# A minibinder against a Bacillota helix-turn-helix regulator

The binder covered a mixed surface on its target, a helix-turn-helix transcriptional regulator from Bacillota. Nonpolar side chains from helices and loops lay among charged ones, and the site extended along a loop near the end of the chain. All structures and outcomes described here were computed, and none was measured in an experiment.

Target sequence: MAVIRLISENPVITQKELVNATGKSISTVKRIMSSLQEKGYIRRVNGKRYGKWEVLFSPIIENKQMD

Starting binder, 94 residues: SLSEEQKEKVRKAKILFIALYTDFLLGDGVLKDKKVRKEYIKTLISIGFSKKDAKKFVKEFKKVKTEKEFEKTLNEASKAFQLYLEKLALLNSQ

Modelled complex:
Amino acid sequence: MAVIRLISENPVITQKELVNATGKSISTVKRIMSSLQEKGYIRRVNGKRYGKWEVLFSPIIENKQMD
Amino acid sequence: SLSEEQKEKVRKAKILFIALYTDFLLGDGVLKDKKVRKEYIKTLISIGFSKKDAKKFVKEFKKVKTEKEFEKTLNEASKAFQLYLEKLALLNSQ
């Protein structure tokens, strides 16, 4: 099960919940999350403790030439 | 402006392309599995790709071995999706 789908469905999902839902190790989940953030595919909004994940994807130019 | 249908297709496309990145990152060869490839093909078709293009892009993603190759293939797939969105926006504006 893809981590990004779980984040999209539940933007406040925790790393523990990701481990439980994917069956991957905590170290694998942390590596995936770090890579997604570094790539700019997700970002944390509203701070560390009360924040949520926002899914980003810059290769799709959804607001530049469409409006 | 995007219709609700177009917004949903954009959401699905983002999730799909990022899922492909995660598969590449883990390097465990999930795209070797024909069942996995069929699901990606179905998803690409659902967001507007032709069957021919969906099969082509999944085959290209299966062959990717480096980050640079992934980014190239991703950009090509994203451009194809962008063209589909532009066609859909034109048709829905009538």

At the start, binder helix 1 lay against target residues including Ile4, Ile32, Leu36, Tyr41 and Phe57, while binder helix 4 met target Lys39, Phe57, Pro59 and Ile61. Each round mutated the parent, meaning the best binder so far.

## Round 1: Q82N

Gln82, in binder helix 4, hydrogen-bonded to the backbone of target Ile61. Q82N was expected to strengthen the complex, and the variant became the parent. Asn82 bonded to the backbone of both target Pro59 and Ile61 and rested against target Ile60 and Ile61. Being one methylene shorter probably placed the amide at a better distance from this loop.

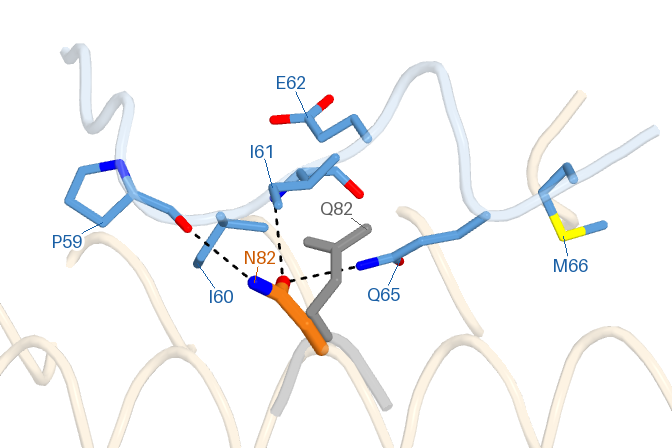
Q82N, with the old side chain in gray, the new one in orange, and target Pro59, Ile60, Ile61 and Glu62 in blue. Only one of the repeated predictions is pictured each time, with dashes for its possible hydrogen bonds; the text follows the consensus of the predictions, so the two can differ.

## Round 2: Y40D and N82I

Y40D changed a helix 2 tyrosine with no lasting target contact, and N82I replaced the asparagine bonded to target Pro59 and Ile61. For this pair, the predicted binding verdict was strongly unfavorable, and the parent stayed. No reliable bound arrangement emerged. An isoleucine side chain cannot form hydrogen bonds, though the new aspartate may also have disturbed the binder's fold.

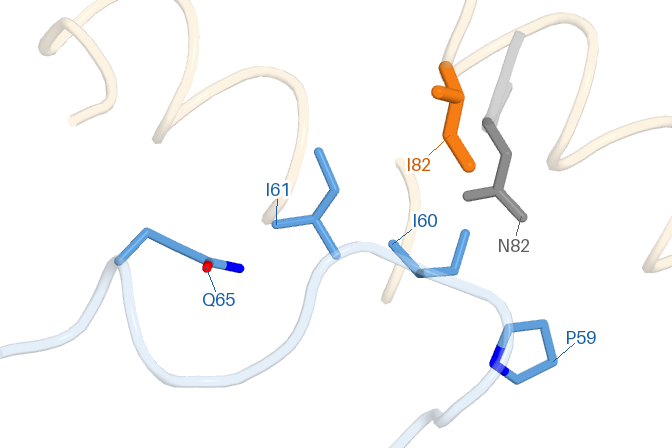
N82I beside target Pro59, Ile60, Ile61 and Gln65.

## Round 3: E71D

Glu71, in binder helix 4, formed a salt bridge with target Lys39. Taken on its own, E71D appeared about binding-neutral in the model and was not kept. Asp71 preserved the bridge, and binder Ile15 gained a contact with target Ile4. The flexible lysine could presumably reach either acid.

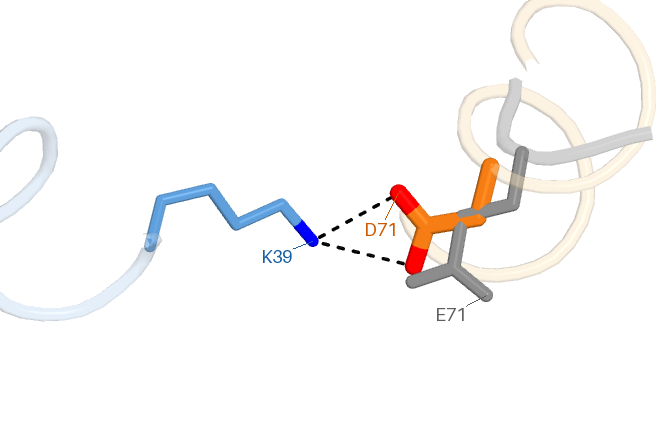
E71D beside target Lys39.

## Round 4: F81R

Phe81, in binder helix 4, lay against target Ile60. With F81R present, the binder's hold was predicted to loosen greatly, so phenylalanine stayed. The variant could not be placed on the target with confidence. A charged guanidinium group was probably a poor substitute for a ring next to a hydrocarbon side chain.

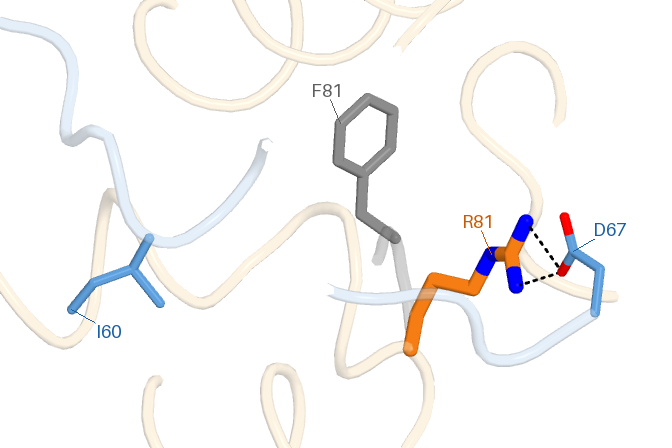
F81R with target Ile60 and Asp67.

## Round 5: D28E and S78V

D28E lengthened a binder loop residue that had no stable target contact, and S78V replaced a helix 4 serine touching target Pro59. The pair was expected to strengthen the complex, and both were carried forward. Val78 nestled against target Phe57, Pro59 and Ile60, while Glu28 only grazed target Lys24. Valine plausibly suited that nonpolar patch better than serine, but neither mutation was tried alone.

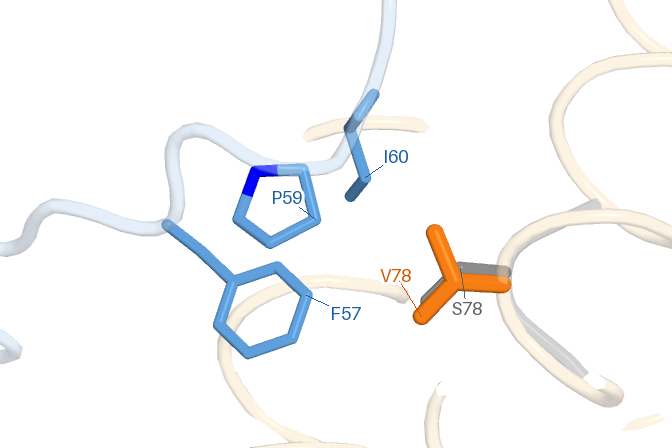
S78V with target Phe57, Pro59 and Ile60.

## Round 6: L2S and F81E

L2S altered a leucine near the binder's amino terminus that touched target Glu62, and F81E replaced the ring against target Ile60. The computed verdict on binding was strongly unfavorable, and neither was retained. The bound structure was left uncertain. As in round 4, a charge at position 81 may have spoiled nonpolar packing, although losing the leucine could have contributed.

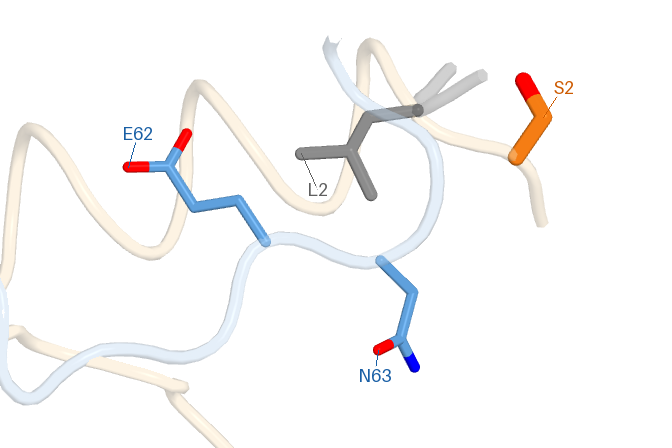
L2S near target Glu62 and Asn63, with the variant superimposed on the parent's pose.

## Round 7: R11K and F17I

In binder helix 1, R11K changed an arginine that brushed target Ser8, and F17I replaced a ring lying against target Phe57 and Ile60. Taken together, they appeared to disfavor modelled binding heavily and were dropped. No dependable complex was obtained. The shorter, branched isoleucine may have failed to span the two target side chains, but its effect could not be separated from the lysine's.

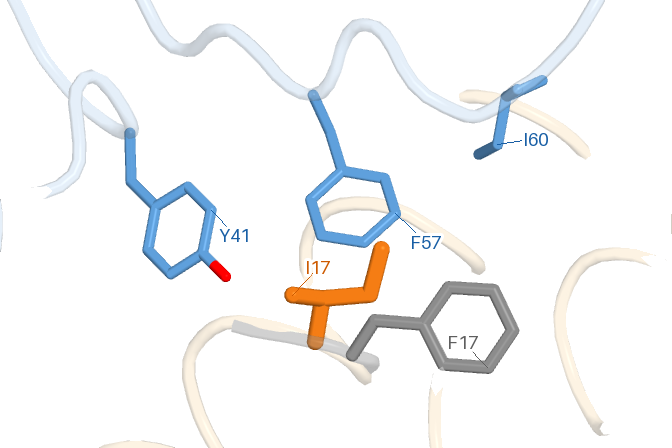
F17I near target Tyr41, Phe57 and Ile60, with the variant overlaid on the parent's pose.

## Round 8: S1F and F17L

S1F enlarged the binder's first residue, which had no regular partner, while F17L changed the phenylalanine touching target Phe57 and Ile60. With both present, the hold was predicted to loosen sharply, and the parent stood. The binder's position was unresolved. Leucine is nonpolar but lacks a flat aromatic face, which may have mattered here, as may the added ring at the terminus.

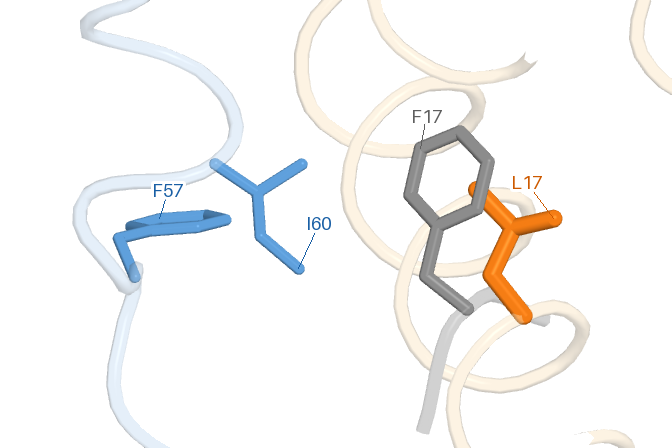
F17L beside target Phe57 and Ile60.

## Round 9: L2A and E28T

L2A and E28T changed two binder loop residues, a leucine against target Glu62 and a glutamate just reaching target Lys24. They were expected to weaken the complex greatly and were discarded. Without a trustworthy bound structure, the cause remained open. Lost packing at position 2 and lost negative charge near the lysine were both plausible.

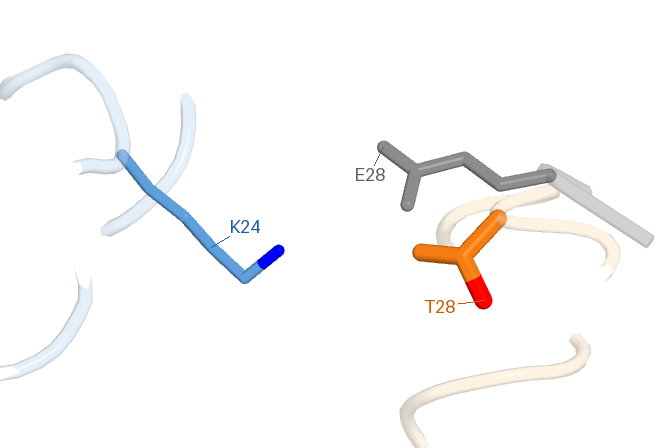
E28T near target Lys24, with the variant placed on the parent's pose.

## Round 10: K14M and L85E

K14M replaced a helix 1 lysine that lay on target Phe57 and formed a salt bridge with target Glu62. L85E changed a helix 4 leucine that skimmed target Ile60 and Ile61. The predicted binding verdict was strongly unfavorable, leaving the parent in place.

The binder shifted. Met14 touched target Pro11 and Phe57, and Glu85 had no steady partner. Binder Val10 and Arg11 met target Pro11, while binder Ile15 left target Arg5 and Ser8. Removing the salt bridge, adding an acid near nonpolar residues, or both may have caused the move.

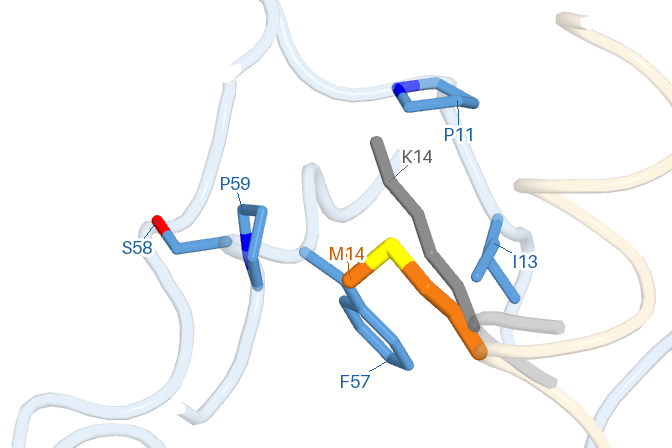
K14M with target Pro11, Ile13, Phe57 and Pro59, the old binder superimposed on the new pose.

## Round 11: Q6E and Y84I

Q6E in helix 1 and Y84I in helix 4 changed binder residues with no persistent target contact. As a pair, they appeared to favor binding in the model, and both entered the parent. Neither new residue engaged the target steadily, so the contacts did not explain the gain.

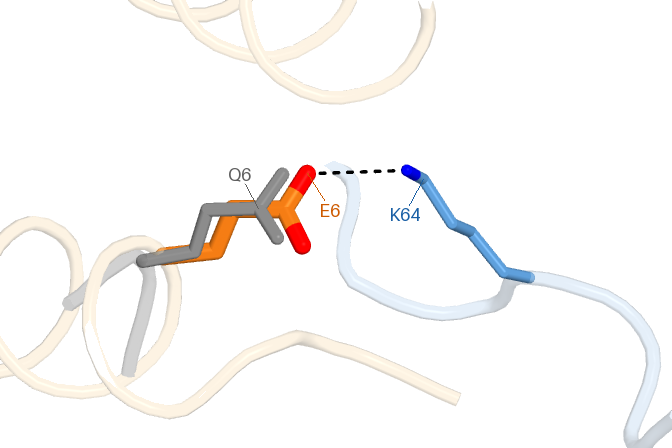
Q6E with target Lys64.

## Round 12: L2M and N82Q

L2M replaced a leucine now only grazing target Glu62, and N82Q lengthened the asparagine bonded to target Pro59 and Ile61. With these mutations, the hold was predicted to loosen markedly, and neither was kept. Met2 still grazed target Glu62, but Gln82 lost the hydrogen bonds and merely brushed the loop. Binder Lys14 gained contacts with target Leu56, while binder Val10, Ile15 and Thr22 lost packing. Round 1 suggested that the longer amide was partly responsible.

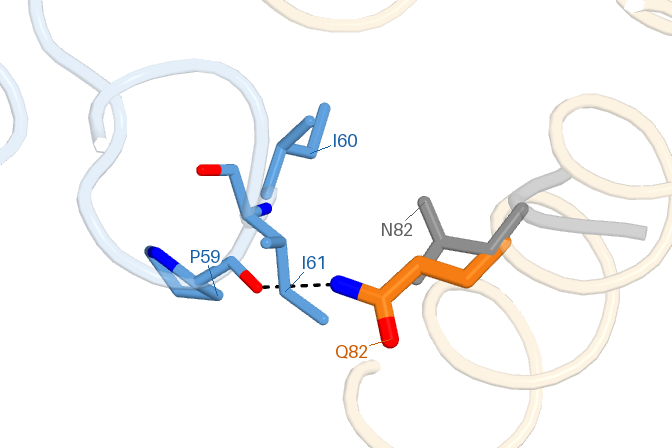
N82Q beside target Pro59, Ile60 and Ile61.

## Round 13: K14R and A89P

K14R changed the lysine contacting target Phe57 and Glu62, and A89P replaced a helix 4 alanine with no lasting target contact. They were expected to weaken the complex greatly and were set aside. Arg14 stayed against target Phe57 but formed no salt bridge, and Pro89 found no partner. Binder Asn82 also lost its bond to target Pro59. Proline may have distorted helix 4, and arginine's shape may have suited the bridge poorly.

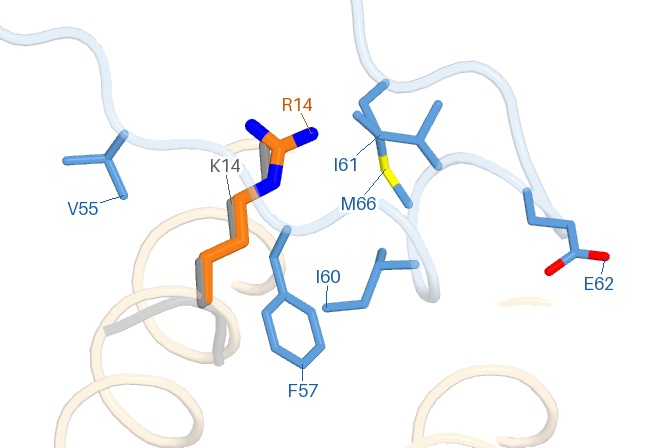
K14R with target Val55, Phe57, Ile60 and Glu62.

## Round 14: K14R and N82E

K14R again replaced the lysine bridging to target Glu62, while N82E replaced the amide bonded to the backbone of target Pro59 and Ile61. The computed binding verdict was strongly unfavorable, and the parent remained. No credible bound arrangement was found. A carboxylate cannot donate hydrogen bonds to backbone carbonyls, which offered one explanation, though arginine may have shared the blame.

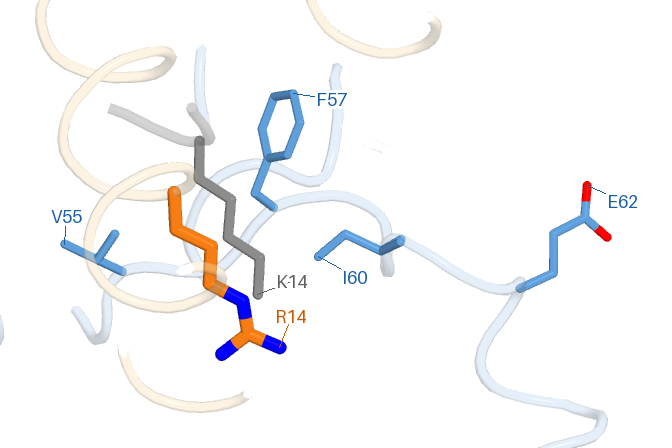
K14R near target Val55, Phe57, Ile60 and Glu62.

## Round 15: F17L

Binder Phe17 contacted both target Phe57 and Ile60. Taken on its own, F17L appeared to disfavor predicted binding severely and was not adopted. Leu17 still reached target Phe57 but no longer Ile60. This mutation therefore sufficed for a large loss without the S1F of round 8, probably because leucine could not cover both partners.

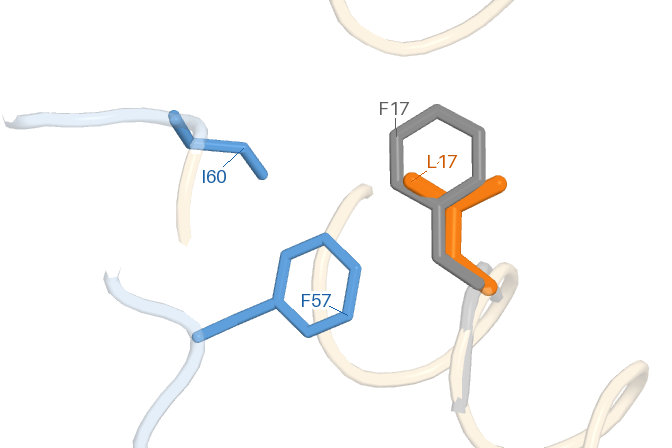
F17L with target Phe57 and Ile60.

## Round 16: E28A and A89R

E28A removed a glutamate that by now formed a salt bridge with target Lys24, and A89R enlarged the unengaged helix 4 alanine. With both present, the hold was predicted to loosen greatly, so the parent stayed.

Ala28 had no stable contact, whereas Arg89 hydrogen-bonded to the backbone of target Ile61 and Glu62. Binder Glu67 gained a bridge to target Lys39, and binder Ile15 lost contact with target Arg5. The new bonds may have been worth less than the lost contacts, or arginine may have carried its own cost.

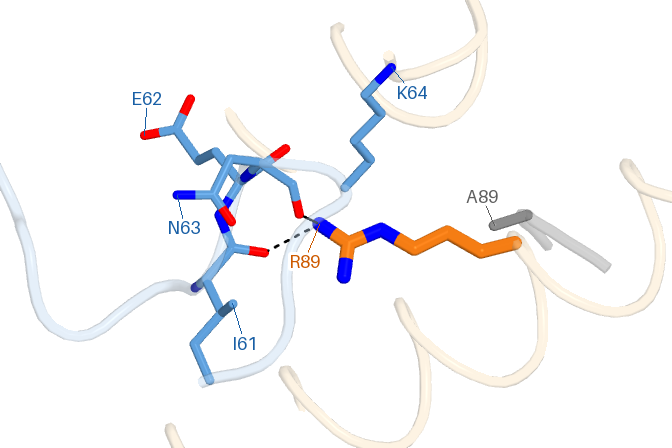
A89R with target Ile61, Glu62, Asn63 and Lys64.

## Round 17: A19I

Ala19, in binder helix 1, lightly touched target Ala2 and Ile4. A19I was expected to weaken the complex greatly and was rejected. The model gave no assured placement for the variant. There was probably too little room for a bulky, branched side chain, despite alanine's slight contact.

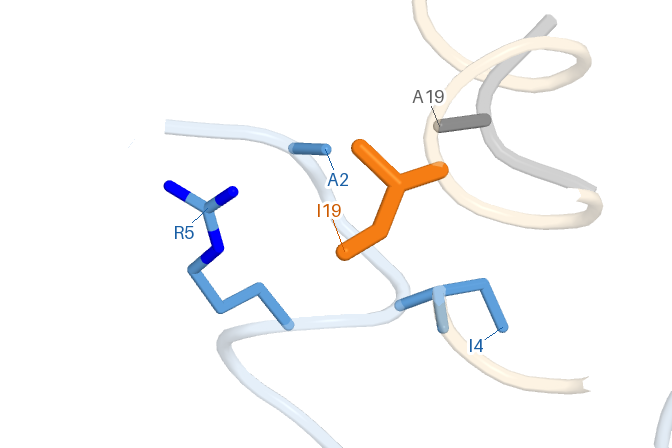
A19I beside target Ala2, Ile4 and Arg5.

## Round 18: F17Y and I18W

F17Y added a hydroxyl to the ring against target Phe57 and Ile60, and I18W enlarged its helix 1 neighbor, which touched target Ile4, Tyr41 and Phe57. The predicted binding verdict was strongly unfavorable, and neither was kept. The complex had no reliable geometry. Either larger side chain could have crowded this nonpolar patch.

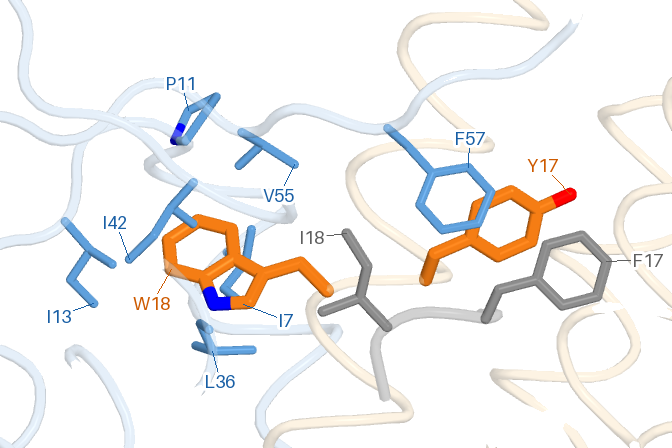
I18W and F17Y with target Ile7, Leu36, Ile42, Val55 and Phe57.

## Round 19: N82S

Binder Asn82 bonded to the backbone of target Pro59 and Ile61. By itself, N82S appeared to disfavor modelled binding heavily, and asparagine stayed. Ser82 made no lasting contact and the binder moved, its Val10 leaving target Ile60 and Glu62 while its Ile15 traded target Arg5 for Ile7. Serine was probably too short to secure the loop.

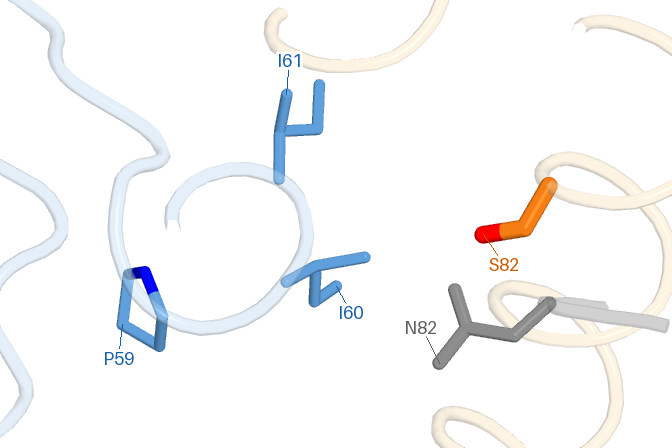
N82S beside target Pro59, Ile60 and Ile61.

## The final design

The best design was the parent formed in round 11, carrying Q6E, D28E, S78V, Q82N and Y84I. It was predicted to bind far better than the start, with a confidently modelled interface.

Final sequence: SLSEEEKEKVRKAKILFIALYTDFLLGEGVLKDKKVRKEYIKTLISIGFSKKDAKKFVKEFKKVKTEKEFEKTLNEAVKAFNLILEKLALLNSQ

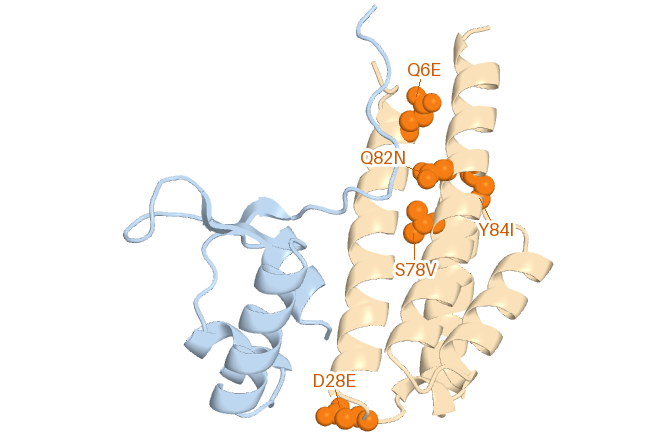
The whole final complex, with the target in pale blue, the binder in pale orange and side chains that differ from the start as orange spheres.

## What the target wanted from a binder

The predictions favored close nonpolar cover of target Phe57, Pro59 and Ile60, supplied by binder Phe17, Ile18, Leu74, Val78 and Phe81. Single mutations supported phenylalanine at positions 17 and 81 and a small residue at 19. Binder Tyr21, Thr22, Leu25 and Leu26 extended the packing onto a target helix but were never varied.

Among polar binder residues, the clearest preference was for asparagine at 82, whose short amide bonded to the target's loop backbone. Lys14, Glu28 and Glu71 paired with target Glu62, Lys24 and Lys39, respectively. Either acid served at 71, while the evidence at 14 and 28 came only from double mutations.

The predictions argued against a charge at binder position 81, an aliphatic residue at 17, added bulk at 19 and possibly 18, and every replacement tried for Asn82.